Q: How does an antibody grip a mostly helical surface where carboxylates, which are costly to strip of water, lie beside nonpolar side chains? That is the problem posed by this site on nucleoid-associated protein WIGBR5260 from Wigglesworthia glossinidia brevipalpis.

The target is: MNKLMKQAQKIQEKMKLIQEEISKLEAIGESGAGLVKIKLNGSRYCNYVKIDNSLLKDKEMLEDLIVAAFNDAIRRISEIQQEKIASVSSSIQIPEGFKMPF

The starting antibody Fv is: VH: QVQLVQSGAEVKKPGASVKVSCKASGYTIAEYKTNWMRQAPGQGLEWMGWIHLQRGKITYADKFQGRVTFTLDTSISTAYMELSRLRSDDTAVYYCARGGKFGSIDYAFAIWGQGTLVTVSS VL: DVVMTQSPLSLPVTLGQPASISCRSSQSLQLAPGINKLHWYLQKPGQSPQLLIYEASNRASGVPDRFSGSGSGTDFTLKISRVEAEDVGVYYCMQTLDGRYTFGQGTKLEIK

Folding the sequences together gives this model.
Amino acid sequence: MNKLMKQAQKIQEKMKLIQEEISKLEAIGESGAGLVKIKLNGSRYCNYVKIDNSLLKDKEMLEDLIVAAFNDAIRRISEIQQEKIASVSSSIQIPEGFKMPF
Amino acid sequence: QVQLVQSGAEVKKPGASVKVSCKASGYTIAEYKTNWMRQAPGQGLEWMGWIHLQRGKITYADKFQGRVTFTLDTSISTAYMELSRLRSDDTAVYYCARGGKFGSIDYAFAIWGQGTLVTVSS
Amino acid sequence: DVVMTQSPLSLPVTLGQPASISCRSSQSLQLAPGINKLHWYLQKPGQSPQLLIYEASNRASGVPDRFSGSGSGTDFTLKISRVEAEDVGVYYCMQTLDGRYTFGQGTKLEIK
């Protein structure tokens, strides 16, 4: 249990905290110029849906816009997560051969 | 720029099938509804349905349900309409048109193909 | 199904005079205030249809300002302030509410 084992434990604990932080990131996707809004978190849970009342008259458009808003939210959350991972990776010196948990 | 180019005129016998192609350029065909219409000689426009590949949905007008099939090949930006068990009253010009974009509310047909005459003669 | 009824079906007009075409739907086409899922097309002789007006009142790109659309709900009107020879053809209204689209019967505009 010398210096190399302690360094490896510290990196592993940091990566776990980063994974937890990334899973809690949120993004709001939109479609139809804001007529549908959907919020997803980094674990891909949907926490919020808002549908403008006008869409209740057009089921076909509503379904289309729900799918589009979900896809928009997924794209946005992926971008935010990638930016966070890139920021962390550039600020942490990772020994050669160490595997990133994400 | 943005355009739809359809396949050439066809002459068919009753009972046959016809497959009309509609090639899109200047946009991603899967992102929009592709609508199909027909117009019998001296008659009005008749909507046949649409396909929206990105949404994974096809809608056929009731009159054509069971006889018409829409397909789309994204690798060549081409939509197809196949009408089976042709009758003489299926003689018409067939049109494709670009409809609503995925995620928008504007569904007007701003871009139309040039039309394909299908003649069904006994 | 939404039924679209145009009137008149035949419209002879003197060159330079105004023209008006009515379109009535069996159900409201108003999705929201100011948003009506109704469009107008012109089919000139031997040509594909072309979009004139979208969402009841918006002129499509390249359409002369002598064309205007109005109305909401179930009653819509296309107006031509001064008919020109190039306006000859068949005018269609079309609804796009709820995924199943319907054309009107068409109005044939002719110069008398």
């Amino acid at each position: 249990m010398n210096k190399l084992m302690k360094q490896a434990q510290k990196i592993q604990e940091k990566m776990k905290l980063i994974q937890e932080e990334i899973s809690k990131l949120e993004a709001i996707g939109e479609s139809g110029a804001g007529l549908v809004k959907i919020k997803l978190n980094g674990s891909r849970y949907c926490n919020y849906v808002k549908i403008d009342n006008s869409l209740l008259k057009d089921k076909e458009m509503l379904e289309d816009l729900i799918v589009a808003a979900f896809n928009d939210a997924i794209r946005r959350i992926s971008e935010i997560q990638q930016e966070k991972i890139a920021s962390v990776s550039s600020s942490i010196q990772i020994p050669e051969g160490f595997k990133m948990p994400f | 720029q943005v355009q739809l180019v359809q396949s050439g005129a066809e002459v068919k016998k009753p009972g046959a099938s016809v497959k009309v192609s509609c090639k899109a350029s200047g946009y991603t065909i899967a992102e929009y509804k592709t609508n199909w219409m027909r117009q019998a000689p001296g008659q009005g426009l008749e909507w046949m349905g649409w396909i929206h590949l990105q949404r994974g949905k096809i809608t056929y007008a009731d009159k054509f349900q069971g006889r018409v099939t829409f397909t789309l090949d994204t690798s060549i930006s081409t939509a197809y309409m196949e009408l089976s068990r042709l009758r003489s009253d299926d003689t018409a010009v067939y049109y494709c048109a670009r409809g609503g974009k995925f995620g928008s509310i504007d569904y007007a047909f701003a871009i139309w193909g040039q039309g394909t005459l299908v003649t069904v003669s006994s | 199904d939404v039924v679209m009824t145009q009137s008149p079906l035949s419209l002879p007009v003197t060159l330079g005079q105004p023209a008006s075409i009515s379109c009535r739907s069996s159900q409201s086409l108003q999705l929201a205030p100011g948003i009506n899922k109704l469009h107008w097309y012109l089919q000139k002789p031997g040509q594909s249809p072309q979009l004139l007006i979208y969402e009841a009142s918006n002129r499509a790109s390249g359409v002369p300002d002598r064309f205007s659309g109005s109305g909401s709900g179930t009653d819509f009107t296309l107006k031509i302030s001064r008919v020109e020879a190039e306006d000859v053809g068949v005018y269609y209204c079309m609804q796009t509410l709820d995924g199943r689209y319907t054309f009107g019967q068409g109005t044939k505009l002719e110069i008398k």

A: Every structure and binding outcome here comes from a model, not from a measurement. H: and L: mark the antibody's heavy and light chains, target residues have no prefix, and numbering is sequential along each chain.

Q: What happens with L:A32K in CDR-L1 and L:L97F in CDR-L3?

A: Predicted binding is improved, and both substitutions are carried forward. L:A32 only grazes S54, whereas lysine rests against it and forms a salt bridge with D52. L:F97 keeps the leucine's contact with D58 and extends to K57, while L:L31 gains a backbone hydrogen bond to K57. Either substitution could supply the benefit.

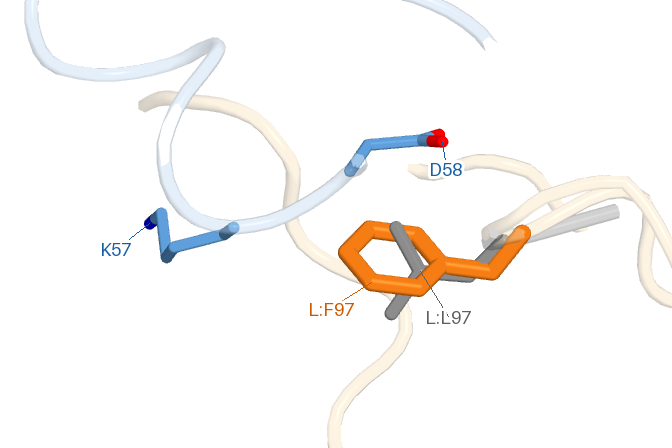
L:L97F is shown with the old side chain gray, the new one orange, and target K57 and D58 blue. Only one of the repeated predictions is pictured each time, with dashes for its possible hydrogen bonds; only those that persist from model to model count as bonds in the text.

Q: And H:R55D in CDR-H2, H:F102I and H:I105L in CDR-H3, and L:G99Y in CDR-L3?

A: Predicted affinity falls steeply, and no reliable pose emerges. H:R55 pairs with E63 and D64, so aspartate there probably meets repulsion. The packing of H:F102 against V67 and A68, and of H:I105 against M61, may also suffer.

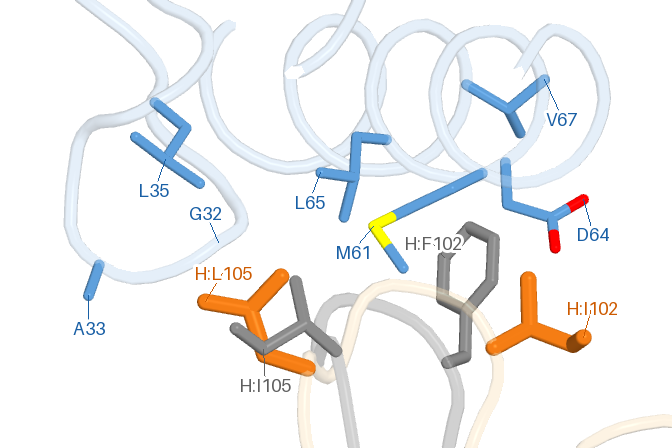
H:I105L and H:F102I appear with target residues including L35, M61, D64 and V67.

Q: What about H:Y107F in CDR-H3 with L:G99L?

A: The pair is predicted to destabilize the complex severely, leaving its geometry uncertain. Phenylalanine lacks the hydroxyl with which H:Y107 can bond to D64. Leucine adds bulk where L:G99 skims D58 and E60, and may not fit.

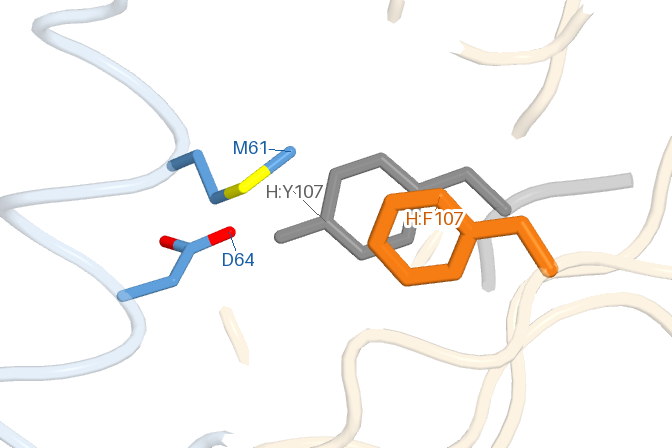
H:Y107F is drawn with target M61 and D64.

Q: How do L:L31T in CDR-L1 and L:G99R fare?

A: Predicted binding is greatly reduced, with no dependable pose. L:L31 lies against S54 and M61, and threonine offers less nonpolar surface. Arginine might seem suited to the acids near L:G99, but any attraction fails to rescue this variant.

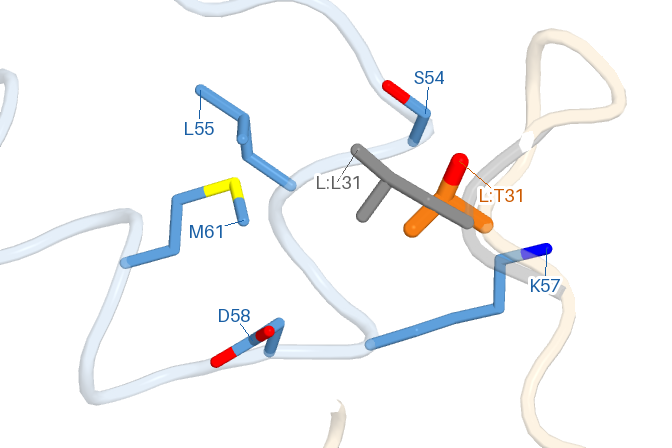
L:L31T is laid onto the earlier design's pose, near target S54, K57 and M61.

Q: What does H:H52N in CDR-H2 do alone?

A: Predicted affinity rises, making this the best design so far. The histidine has no persistent target contact, while asparagine hydrogen-bonds to D64. Its compact amide seems well placed to donate to that carboxylate.

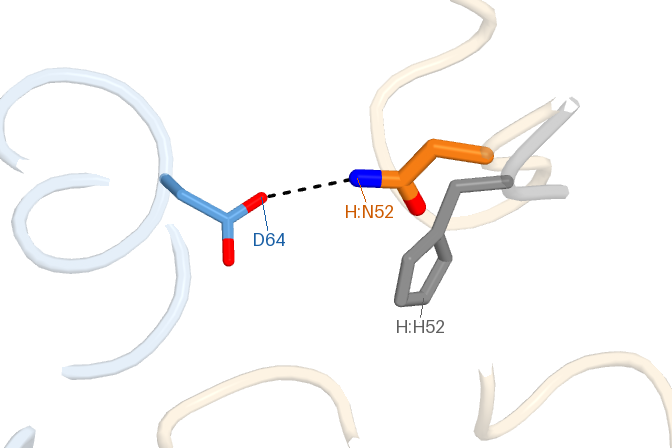
H:H52N is shown beside target D64.

Q: On that background, what about H:F102L and H:Y107L?

A: Predicted binding is essentially unchanged, so neither is kept. H:F102 covers D64, V67 and A68, whereas leucine only brushes D64 and A68. H:L107 retains the tyrosine's contact with M61, though L:L31 loses its own. The contacts don't explain why thinner packing costs so little.

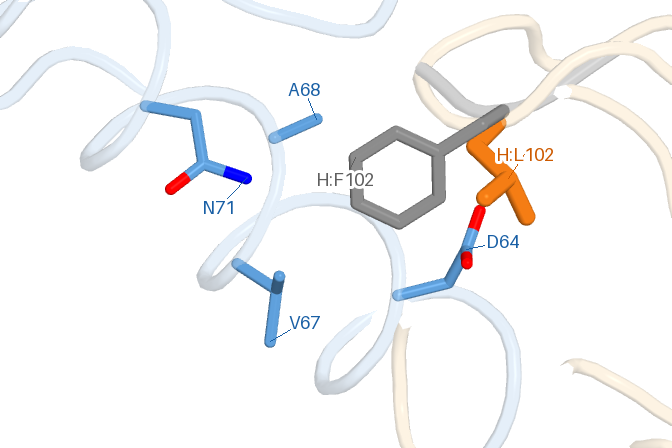
H:F102L appears with target D64, V67, A68 and N71.

Q: And H:R55N with L:G99R?

A: Predicted affinity falls sharply, and the antibody cannot be placed with confidence. H:R55 forms salt bridges with E60, E63 and D64 and reaches V67. Asparagine lacks both the charge and the length, although replacing L:G99 could also be responsible.

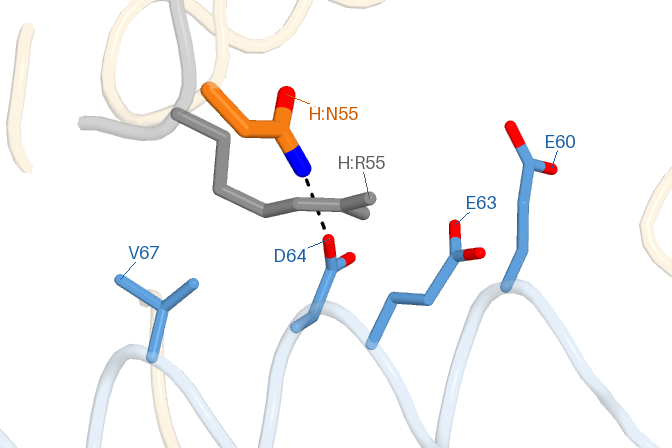
H:R55N is drawn with target E60, E63, D64 and V67.

Q: What comes of H:S104D in CDR-H3 and L:D98T in CDR-L3?

A: They are predicted to destabilize the complex greatly. L:D98 hydrogen-bonds to D58 through its backbone, and also to the backbone of K59 and E60. Threonine makes no lasting contact, and CDR-L1 loses its backbone bonds to K57. H:D104 grazes L65 just as serine does, but its negative charge may be unwelcome on this acidic site.

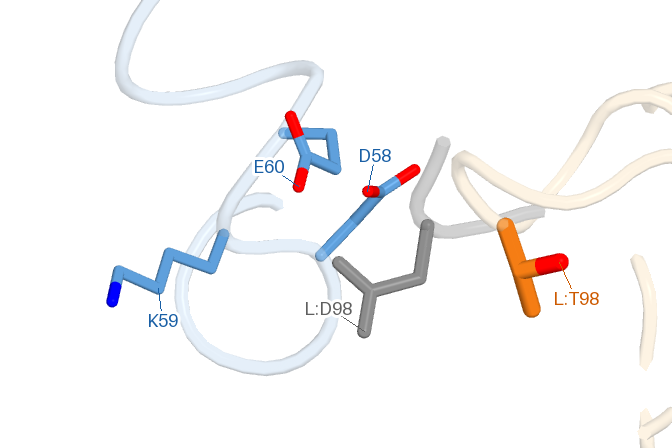
L:D98T is shown with target D58, K59 and E60.

Q: What about L:K37L in CDR-L1?

A: Predicted affinity holds about level, and the lysine stays. Both side chains lean on M61, suggesting that this contact needs only hydrocarbon, which either can supply.

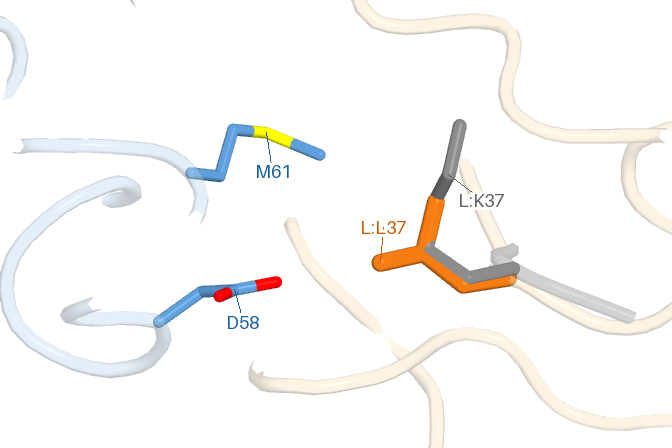
L:K37L appears beside target D58 and M61.

Q: Suppose H:R55S, H:F102Y, H:S104T and H:I105F come together?

A: Predicted binding is reduced. Serine gives up the arginine's salt bridges, which plausibly outweighs the additions: H:F105 reaches beyond M61 to G32 and L35, and H:Y102 hydrogen-bonds to N71. The tyrosine also loses packing against D64 and V67, while H:T104 remains peripheral.

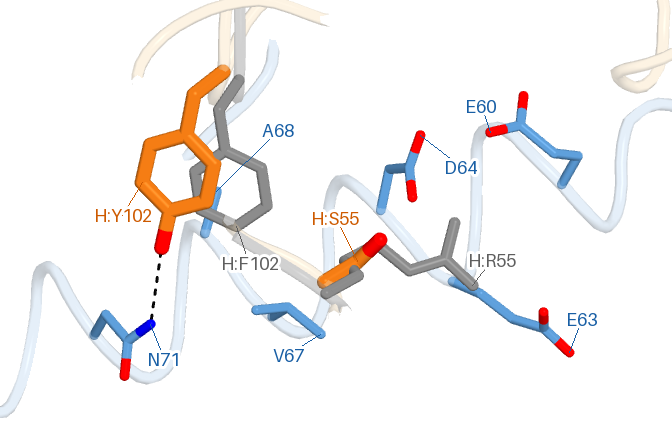
H:F102Y and H:R55S are drawn with target E60, E63, D64, V67, A68 and N71.

Q: How about L:L31I and L:G99N?

A: Predicted affinity falls a long way, with no trustworthy pose. Isoleucine branches nearer the backbone and may fit S54 and M61 less well. Yet every variant replacing L:G99 loses its pose, hinting that the loop needs glycine's small size or flexibility, though none changes it alone.

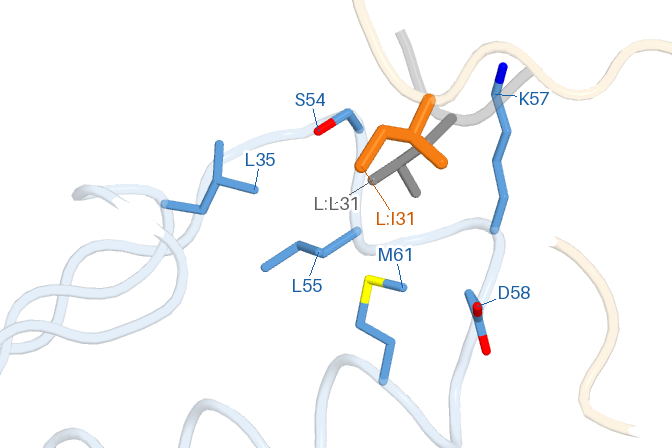
L:L31I is shown among target residues including S54, K57 and M61.

Q: What follows from H:F102W and H:S104R?

A: These are predicted to destabilize the complex. Tryptophan keeps V67 and A68 but trades D64 for N71, and L:D98 no longer packs against D58. H:R104, like serine, merely skims L65 and finds no acidic partner, so its charge apparently adds little.

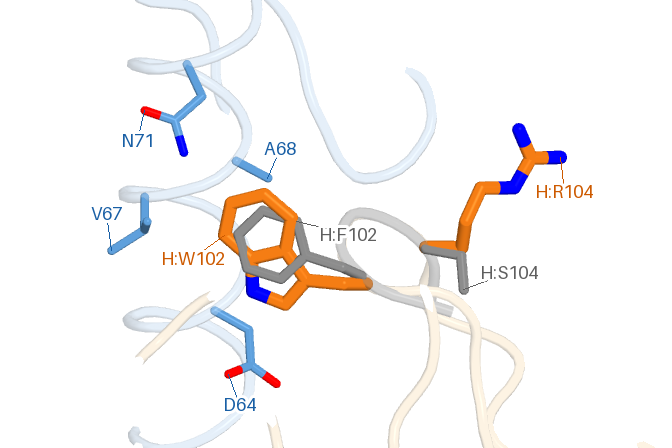
H:F102W and H:S104R appear with target D64, V67, A68 and N71.

Q: And H:N52M with L:F97V?

A: Predicted binding is drastically reduced, and the pose becomes uncertain. Methionine cannot reproduce the asparagine's hydrogen bond to D64, and valine is probably too short to cover K57 and D58 as the ring does. Their effects can't be separated here.

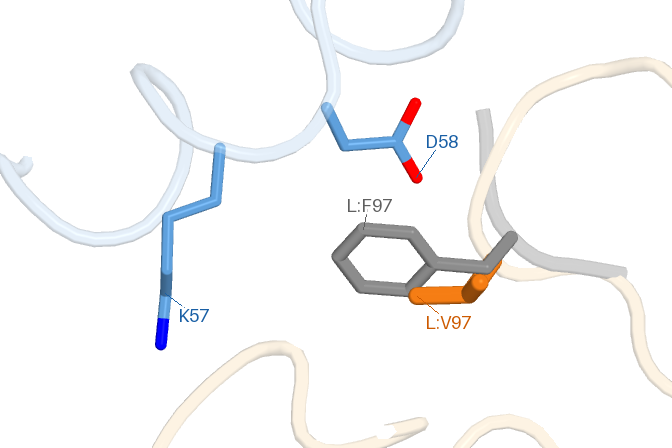
L:F97V is superimposed on the earlier design's pose, beside target K57 and D58.

Q: What about H:Y107L with L:D98A?

A: Predicted binding is roughly unchanged, and neither is adopted. H:L107 still meets M61, although L:L31 and L:K37 lose it. Alanine keeps the backbone bond to D58 but drops those to K59 and E60. It also removes a negative charge close to D58, which may offset the losses.

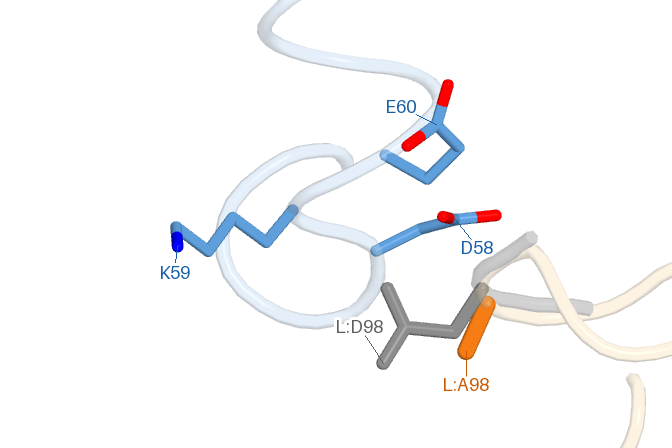
L:D98A is drawn with target D58, K59 and E60.

Q: How does H:W50Y in CDR-H2 compare?

A: Predicted affinity hardly moves, so tryptophan stays. Both rings lie against E60. The new tyrosine hydrogen-bonds to it, as do L:Y101 and the L:G99 backbone, but H:R55 loses its salt bridge there. The exchange appears to be even.

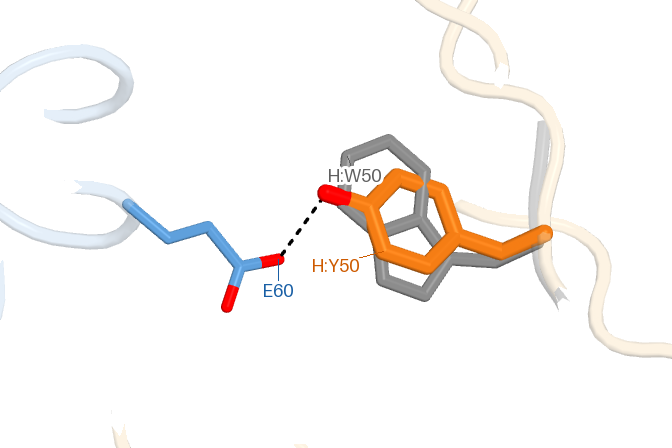
H:W50Y is shown next to target E60.

Q: What happens with H:Y107R and H:F109L in CDR-H3, plus L:K37L and L:D98G?

A: The combination is predicted to stabilize the complex and becomes the best design so far. H:R107 preserves the packing against M61 and adds salt bridges to D58 and E60. L:G98 keeps the backbone bond to D58 while shedding the aspartate's other contacts and its like charge. L:L37 only brushes D58 and M61, and neither H:F109 nor H:L109 steadily touches the target. Better charge matching is a likely reason, but no single substitution can take the credit.

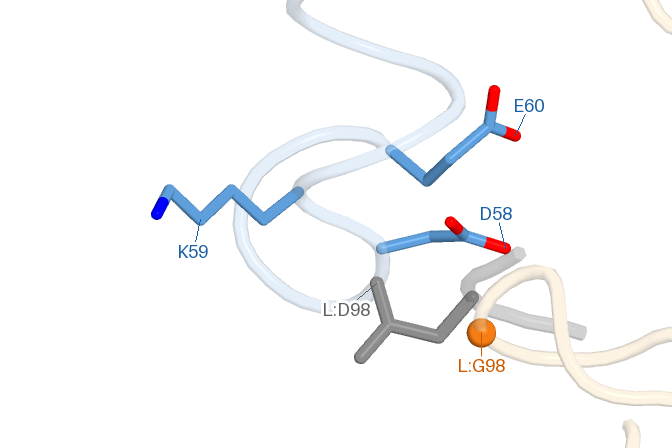
L:D98G appears with target D58, K59 and E60.

Q: From there, what do H:N52R and L:G98N do?

A: Predicted affinity falls. H:R52 turns the hydrogen bond with D64 into a salt bridge, and L:N98 restores bonds to the K59 and E60 backbone. Meanwhile H:R107 swaps D58 for D64. That rearrangement may be costly, but the contacts don't clearly explain the decline.

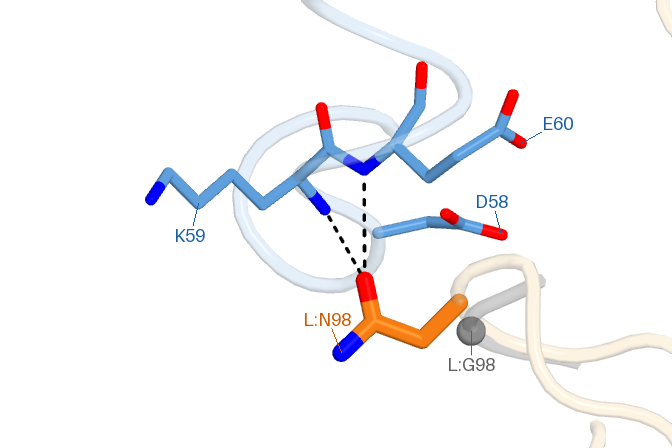
L:G98N is drawn beside target D58, K59 and E60.

Q: And L:L31D?

A: Predicted binding is reduced. Aspartate rests against K57 but gives up the leucine's packing with S54 and M61 and its backbone bond to K57. Elsewhere, L:K32 loses D52, H:N52 loses D64, and H:R107 shifts from D58 to D64. A carboxylate in this nonpolar contact seems to unsettle both chains.

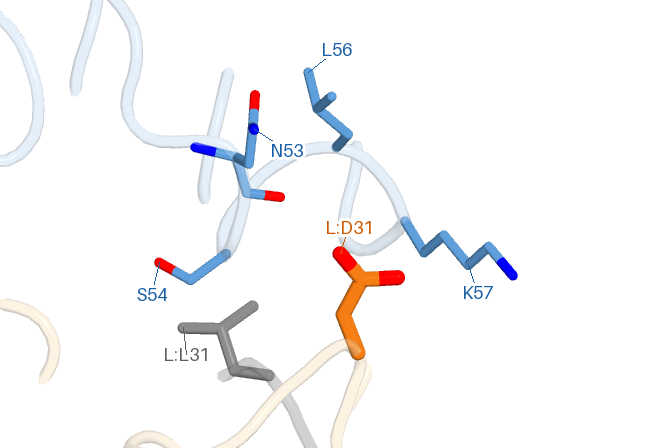
L:L31D is shown with the old binder laid onto the new pose, near target N53, S54, L56 and K57.

Q: Which design ranks highest overall?

A: The one carrying H:H52N, H:Y107R, H:F109L, L:A32K, L:K37L, L:L97F and L:D98G. Its predicted binding is greatly improved over the start, and its interface is modelled with confidence.

Its sequence is: VH: QVQLVQSGAEVKKPGASVKVSCKASGYTIAEYKTNWMRQAPGQGLEWMGWINLQRGKITYADKFQGRVTFTLDTSISTAYMELSRLRSDDTAVYYCARGGKFGSIDRALAIWGQGTLVTVSS VL: DVVMTQSPLSLPVTLGQPASISCRSSQSLQLKPGINLLHWYLQKPGQSPQLLIYEASNRASGVPDRFSGSGSGTDFTLKISRVEAEDVGVYYCMQTFGGRYTFGQGTKLEIK

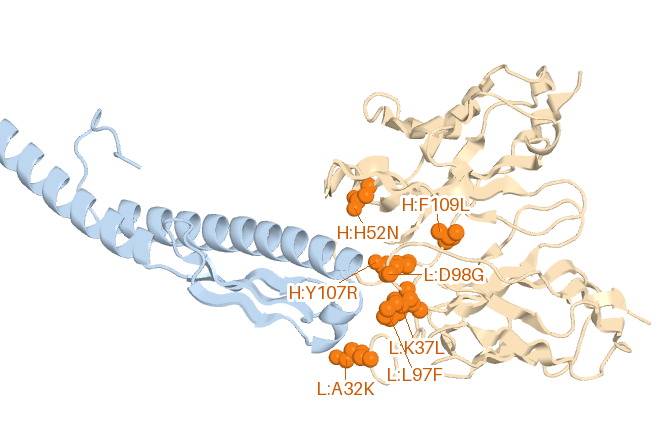
The whole final complex has the target pale blue, the binder pale orange, and side chains that differ from the start as orange spheres.

Q: So what does this target want from a binder?

A: The predictions favor positive side chains that reach particular acids: H:K33 for E60 and D64, H:R55 for E63 and D64, H:R107 for D58 and E60, and L:K32 for D52. A small amide, H:N52, suits D64.

They also favor nonpolar packing, with L:L31 and H:I105 against M61, H:F102 over V67 and A68, L:F97 along K57, and an aromatic ring such as H:W50 at E60. H:G103 and L:G98 supply backbone hydrogen bonds to G32 and D58.

They disfavor aspartate in place of L:L31. Less certainly, because those substitutions come in groups, they argue against adding acids elsewhere, replacing H:R55 or L:G99, and putting arginine at H:N52 or H:S104 simply because the target is acidic.